# Nanobody substitutions at the active-site motif of a bacterial glutaredoxin domain

A tyrosine lying between the two cysteines of a CGYC motif marked the binding site on the target, a bacterial glutaredoxin domain-containing protein. The binder was a nanobody (VHH). All structures and binding changes described here were computed by a predictive model, not measured.

Target sequence: MTQPKQYIIYSTPTCGYCRLLKDWLTEQGVAFENVDVAMDPKRGQEMIQKTGQMGVPVSLITLADNREEIILGFDQRRIAALLGLPR

Starting nanobody: QVQLQESGGGLVQAGGSLRLSCAVSGSSVSRYIMDWYRQAPGKQRELVASLFRDGTTLYADSVKGRFTITRDNAKNTVYLQMNSLKPEDTAVYYCHANLSAGGFVLLGSGYWGQGTQVTVSS

In silico complex, binder last:
């Protein structure tokens, strides 16, 4: 398992996939910053500007080699591959 | 427009059981992530259970093994079976629906019911 330099999750409290993602990352020992876009309109606009869409969750990941990856939705398989996590 | 109507709340003795219903109108229940939330006096509203379109379920730790969320597509209704009830389960219970697609939900797409009171006495 490789810890990212930064892992930001854009989410809302009523988002089922956001809960699944956060629970899974917690179980895997991956640290992340949660951004509640329902409570923070500026960060919600930031998400929309970066991704061109209004869906949550959005993972913004800075890898150990400084590459930035944006993953839309609860794409567990792709996130696991990026971080070297088991499925 | 989608509307959610909860029913089945009431007063019950500790250790007892209740079944809550959430009737959905205006759309098929099968298109949504369906949730139950609850809010006790003086506390924040909290998630109780979620049922995803593919049948995946998620429960708050405080209710695991005691509560079961299910869906009946023919009746367009979601249920919360609550067993082994405790006084701390006393709350207004709310049904919630989010339209889901591709592993995410769109901002602003949620619907709420008006709530049903559950009271668990000693």
């Amino acid at each position: 398992m490789t810890q990212p330099k930064q892992y930001i999750i854009y989410s809302t409290p009523t988002c089922g996939y956001c809960r699944l993602l956060k629970d899974w990352l917690t179980e895997q020992g991956v640290a992340f910053e949660n951004v509640d876009v329902a409570m923070d309109p500026k960060r919600g606009q930031e998400m929309i500007q970066k991704t061109g869409q209004m869906g949550v969750p959005v993972s913004l990941i800075t890898l150990a080699d400084n590459r930035e990856e944006i993953i839309l939705g609860f794409d567990q398989r792709r996130i696991a591959a990026l971080l070297g996590l088991p499925r | 427009q989608v509307q959610l109507q909860e029913s089945g709340g009431g007063l019950v003795q500790a250790g007892g059981s209740l079944r809550l219903s959430c009737a959905v109108s205006g759309s098929s229940v099968s298109r949504y992530i369906m949730d139950w939330y609850r809010q006790a006096p003086g506390k924040q509203r909290e998630l109780v259970a979620s049922l995803f379109r593919d049948g995946t379920t998620l429960y708050a730790d405080s209710v695991k093994g005691r509560f079961t969320i299910t869906r009946d597509n023919a009746k367009n209704t979601v249920y919360l079976q609550m067993n082994s009830l405790k006084p701390e389960d006393t709350a207004v219970y709310y049904c919630h629906a989010n339209l889901s697609a591709g592993g995410f939900v769109l901002l602003g797409s949620g619907y709420w019911g008006q709530g049903t009171q559950v009271t668990v006495s000693s």

Residues were numbered sequentially along each chain, not by an antibody scheme. In the starting model, the nanobody's CDR3 formed backbone hydrogen bonds with target M54, V56 and F74, while CDR1 and CDR2 faced the target helix carrying G16, Y17, R19 and L20. Each variant carried one substitution and was compared with its parent, the best design up to that point.

## CDR3 near target Y17 and M54

The CDR3 substitution S100→A was predicted to boost binding. The serine had only grazed target Y17, whereas the alanine rested against it. A small nonpolar side chain was probably a better neighbor for the aromatic ring than a hydroxyl that prefers water. A100 was carried forward.

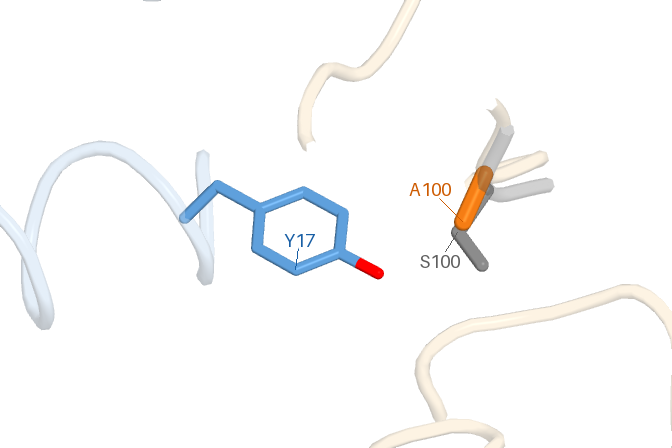
S100→A beside target Y17, with the old side chain in gray, the new one in orange and the target in blue. Here and below, any dashes link polar atoms that lie close in one sampled model; a bond that most other predictions lack is treated as absent in the text.

L107→Q, further along CDR3, sharply decreased predicted affinity. The leucine had nestled among target V37, M54 and V56 while its backbone bonded to that of M54. With glutamine, the model could not place the nanobody reliably. The likely cause was the cost of burying a polar amide in a hydrophobic patch.

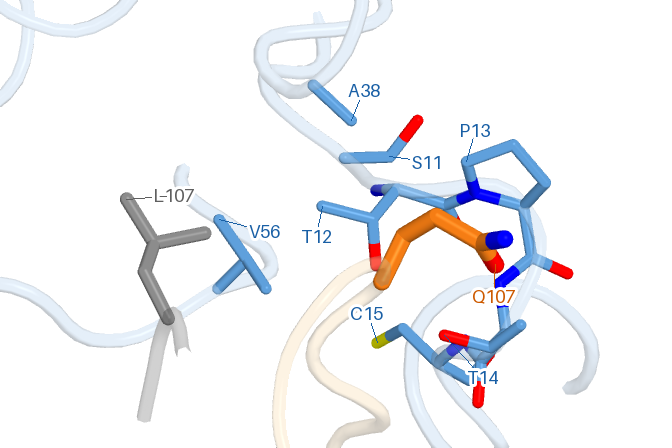
L107→Q, with the variant laid onto the parent's pose, near target S11 to C15, A38 and V56.

## CDR2 and CDR1 at the start of the target helix

In CDR2, S50→W was predicted to be severely damaging. The serine's hydrogen bond to target R19 gave way to tryptophan contacts with target T14, C15, G16 and R19. Although binder L58 also gained contact with R19, the arginine lost its salt bridge to binder D35, its hydrogen bond to binder Y37 and its contact with binder L47. The bulky ring appeared to disrupt more than it contributed.

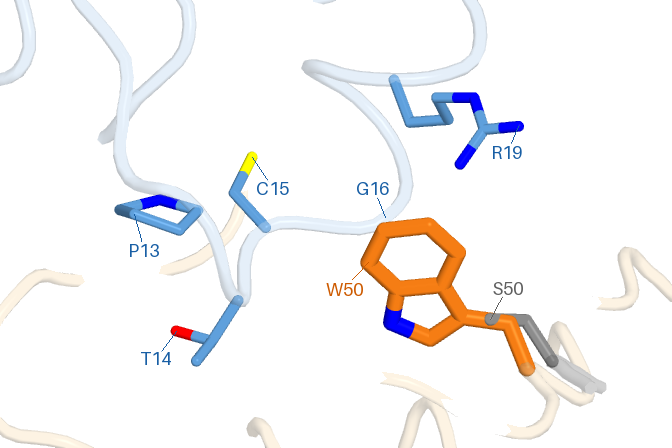
S50→W with target P13, T14, C15, G16 and R19.

The CDR1 variant I33→W underperformed in silico by a wide margin. Isoleucine had lain against target Y17, and tryptophan left the binding mode uncertain. Two aromatic rings can pair well, but there was probably too little room here for so large a side chain.

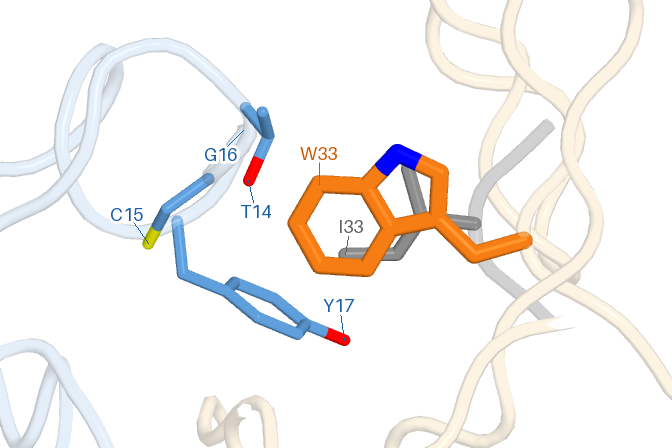
I33→W with target T14, C15, G16 and Y17.

## CDR3 along target V56

V105→E was predicted to diminish binding. The glutamate preserved the valine's contact with target C15 and its backbone bond with target V56. It also touched target Y17 and formed hydrogen bonds to the backbone of G16 and Y17. The free amides at the start of a helix often accept a carboxylate, but here those bonds may not have repaid the cost of stripping water from the charge.

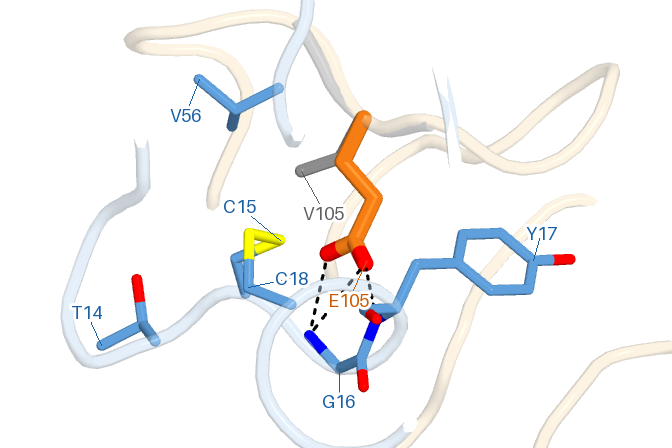
V105→E with target T14 to C18 and V56.

At the adjacent position, F104→M increased predicted affinity. In the parent, phenylalanine had contacted target G55 and G73; methionine kept both and also reached target V56 and L72. Its flexible, nonpolar chain plausibly followed this glycine-lined surface more closely than a rigid ring could. M104 joined A100 in the parent.

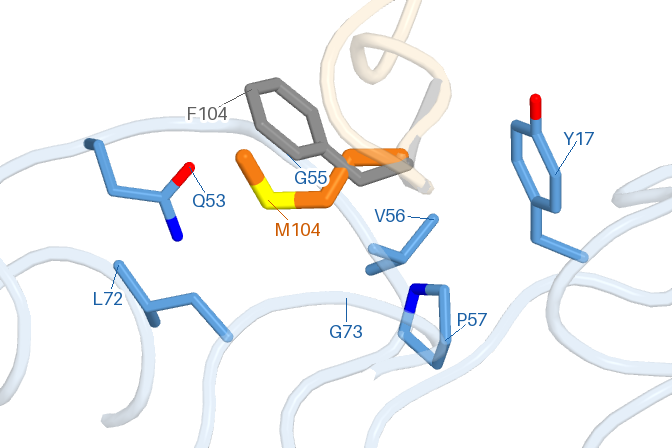
F104→M with target Y17, Q53, G55, V56, P57, L72 and G73.

## The surface facing target R19

L58→I, in CDR2, left predicted affinity essentially unchanged. Leucine had contacted target L20, and isoleucine touched both L20 and R19. The two isomers seemed to supply equivalent hydrophobic cover, and the parent kept its leucine.

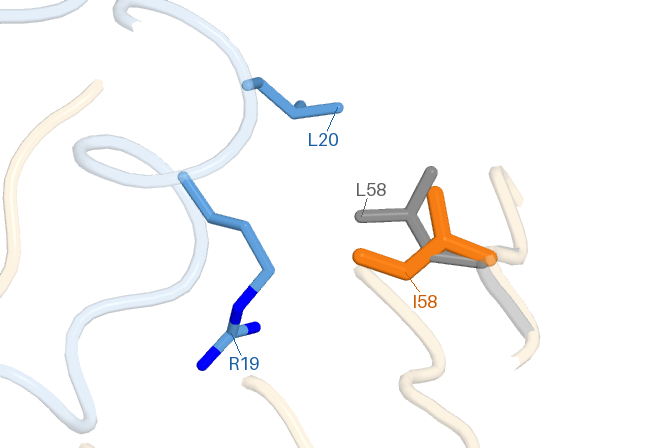
L58→I with target R19 and L20.

The CDR1 variant D35→E underperformed in silico. In the model of the current parent, the aspartate made only marginal contact with target T14 and R19. The longer glutamate formed a salt bridge with R19, and binder N98 gained a hydrogen bond to the backbone of target T14. These apparently favorable additions did not explain the decline.

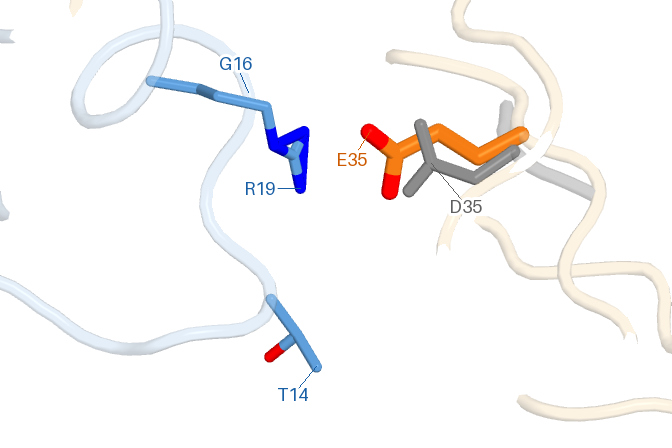
D35→E with target T14, G16 and R19.

Predicted affinity decreased steeply with S50→V. Although the serine only brushed target R19 in this parent, the valine variant had no dependable docking arrangement. Taken with the tryptophan result, this suggested that the position lacked space for a larger, less polar side chain.

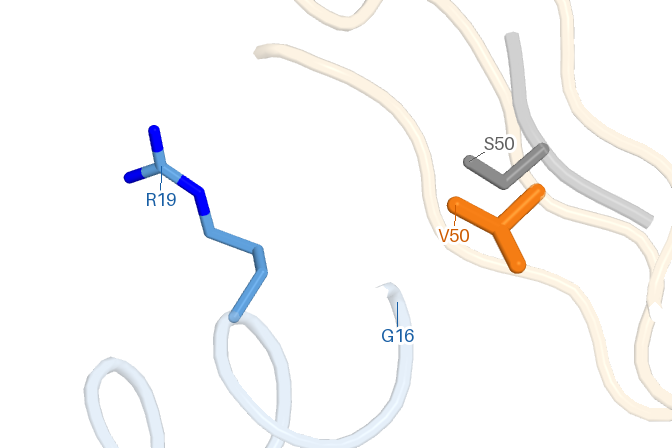
S50→V with target G16 and R19.

## CDR3 beside target F74 and C15

G103→R was predicted to be tolerated, with no clear gain or loss. Arginine retained the glycine's backbone pairing with target F74, added a hydrogen bond to the F74 backbone and lay against target Y17 and F74. The cost of ordering a long side chain may have offset these contacts. The substitution was not carried forward.

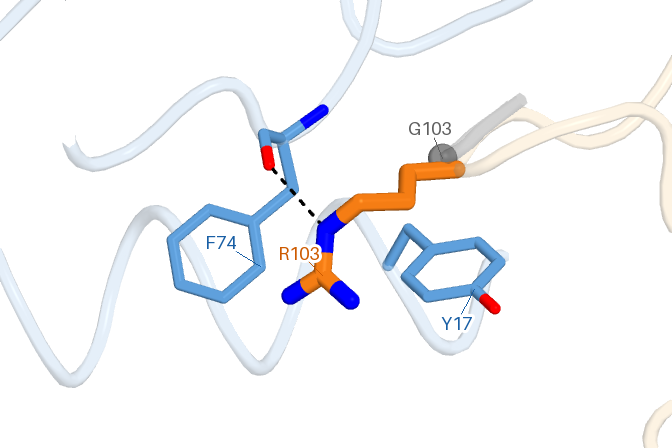
G103→R with target Y17 and F74.

V105→M was predicted to diminish binding greatly. Valine had sat against target C15 with its backbone bonded to target V56, but methionine yielded no trustworthy model of the complex. Since both a charged and a nonpolar replacement fell short, the position probably depended on valine's short, β-branched shape, which also suits an extended backbone.

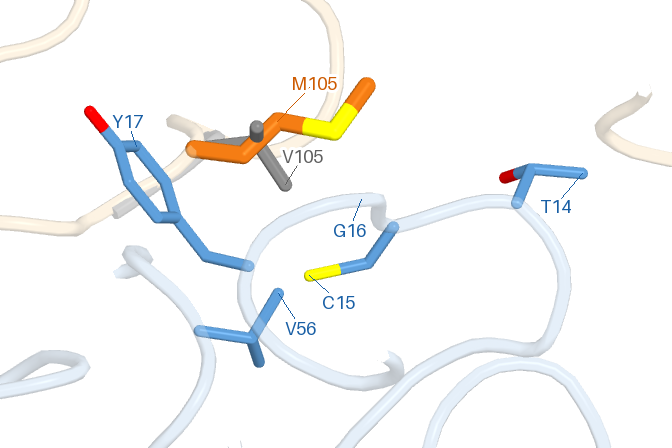
V105→M with target T14 to Y17 and V56.

## CDR2 against the target helix

The variant F52→Y strongly underperformed in silico. Phenylalanine had covered target G16, Y17 and L20, whereas tyrosine kept only a glancing contact with Y17. The added hydroxyl may have found neither room nor a bonding partner on this largely nonpolar face.

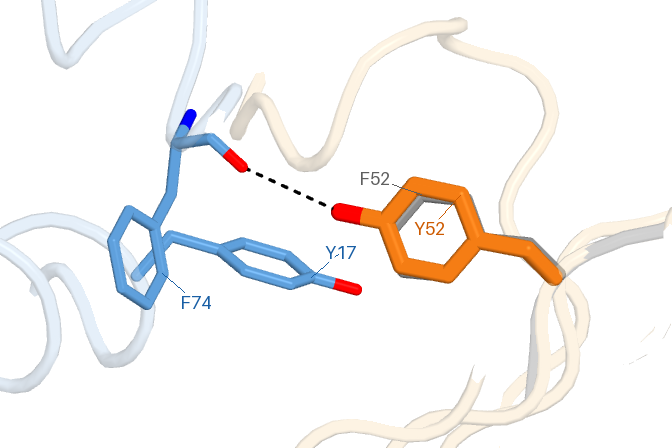
F52→Y, with the parent laid onto the variant's pose, near target Y17 and F74.

F52→T caused a large decrease in predicted affinity. Threonine still met target Y17 but no longer reached G16 or L20. New contacts from binder Y37 to target T14 and from binder T56 to target L20 did not make up the loss. Together, the two substitutions pointed to a need for a broad, wholly nonpolar side chain.

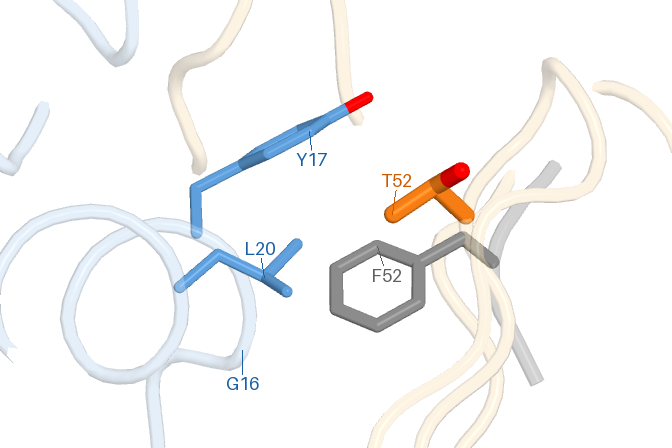
F52→T with target G16, Y17 and L20.

S50→P was predicted to be highly damaging. The parent's serine lay just within reach of target R19, and with proline the nanobody's placement became uncertain. Like tryptophan and valine, proline added bulk and removed the hydroxyl, either of which could have been responsible. It may also have distorted the strand, since it lacks a backbone amide hydrogen.

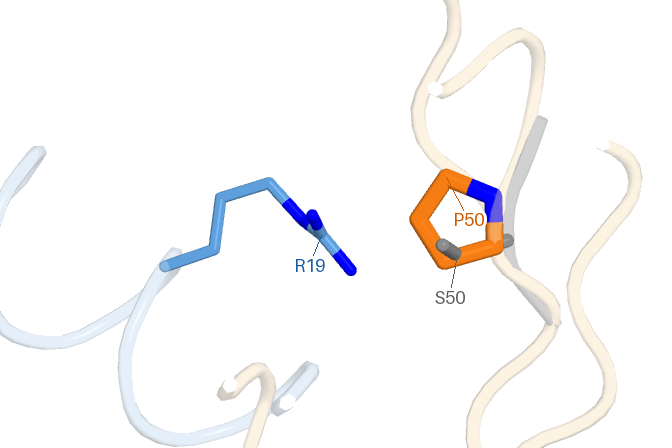
S50→P, with the variant laid onto the parent's pose, near target R19.

## The flanks at target T14 and L20

In CDR3, G110→E was predicted to be advantageous. Glycine had made no consistent contact with the target, whereas glutamate formed a hydrogen bond to target T14. Binder L106 also came to rest on target M54. The benefit could have come from the new bond, from a better-ordered loop once the flexible glycine was replaced, or from both. E110 was carried forward.

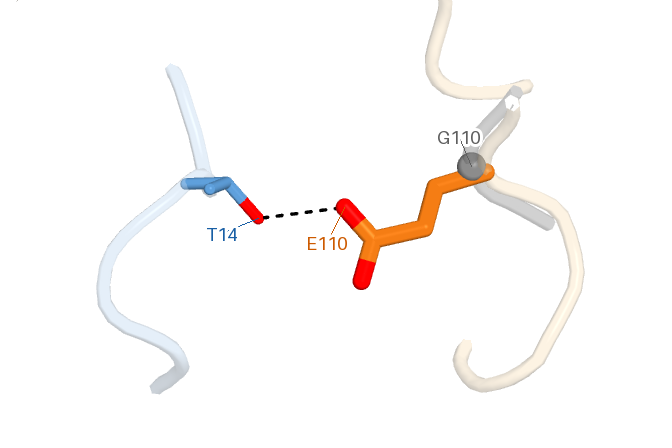
G110→E with target T14.

The CDR2 variant L58→A matched its parent in silico. Shortening the side chain removed the contact with target L20 and left no lasting contact in its place. Along with the isoleucine result, this implied that position 58 contributed little, perhaps because binder F52 already covered target L20. Leucine was retained.

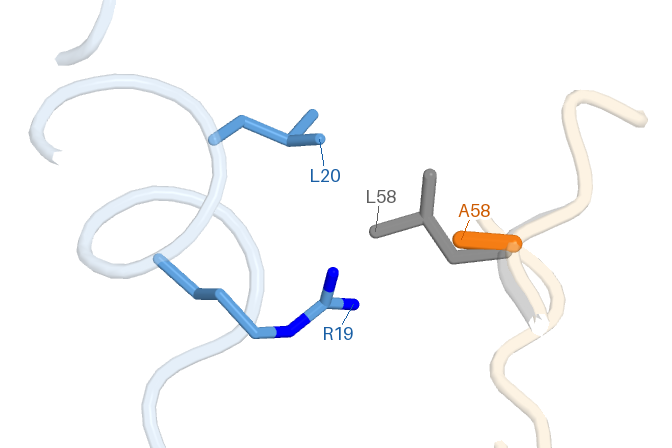
L58→A with target R19 and L20.

## The whole interface

The best design combined S100→A, F104→M and G110→E, all in CDR3. It far outperformed the starting nanobody in silico, and its interface was predicted with confidence.

Final nanobody: QVQLQESGGGLVQAGGSLRLSCAVSGSSVSRYIMDWYRQAPGKQRELVASLFRDGTTLYADSVKGRFTITRDNAKNTVYLQMNSLKPEDTAVYYCHANLAAGGMVLLGSEYWGQGTQVTVSS

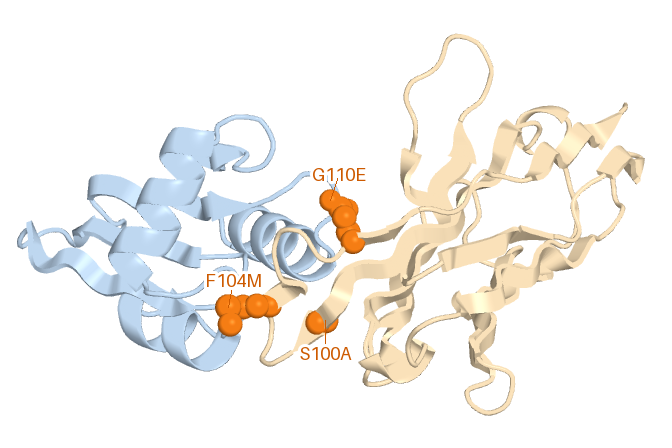
The final complex, with the target in pale blue, the nanobody in pale orange and the side chains of A100, M104 and E110 as orange spheres.

## What the target wants from a binder

The predictions favored a CDR3 whose backbone bonded to target F74, V56 and M54 through binder positions 103, 105 and 107. Its side chains did best when nonpolar and matched to their sites: alanine at 100 against target Y17, flexible methionine at 104 across target G55, V56, L72 and G73, compact valine at 105 against target C15, and leucine at 107 among target V37, M54 and V56. Glutamate at 110 offered a polar partner to target T14, which binder H96 and W112 also contacted, although neither was varied.

Against the target helix, the predictions favored isoleucine at binder position 33 beside target Y17, phenylalanine at 52 across target G16, Y17 and L20, and a small serine at 50 near target R19. Binder positions 58 and 103 tolerated the substitutions tried without benefiting from them.

The predictions argued against extra bulk at binder positions 33 and 50, longer side chains at 35 and 105, and polar groups at 52 and 107. Added hydrogen bonds and salt bridges were a poor guide on their own: glutamate formed new polar contacts at 35, 105 and 110, yet increased predicted affinity only at 110, where it replaced a glycine that had not engaged the target.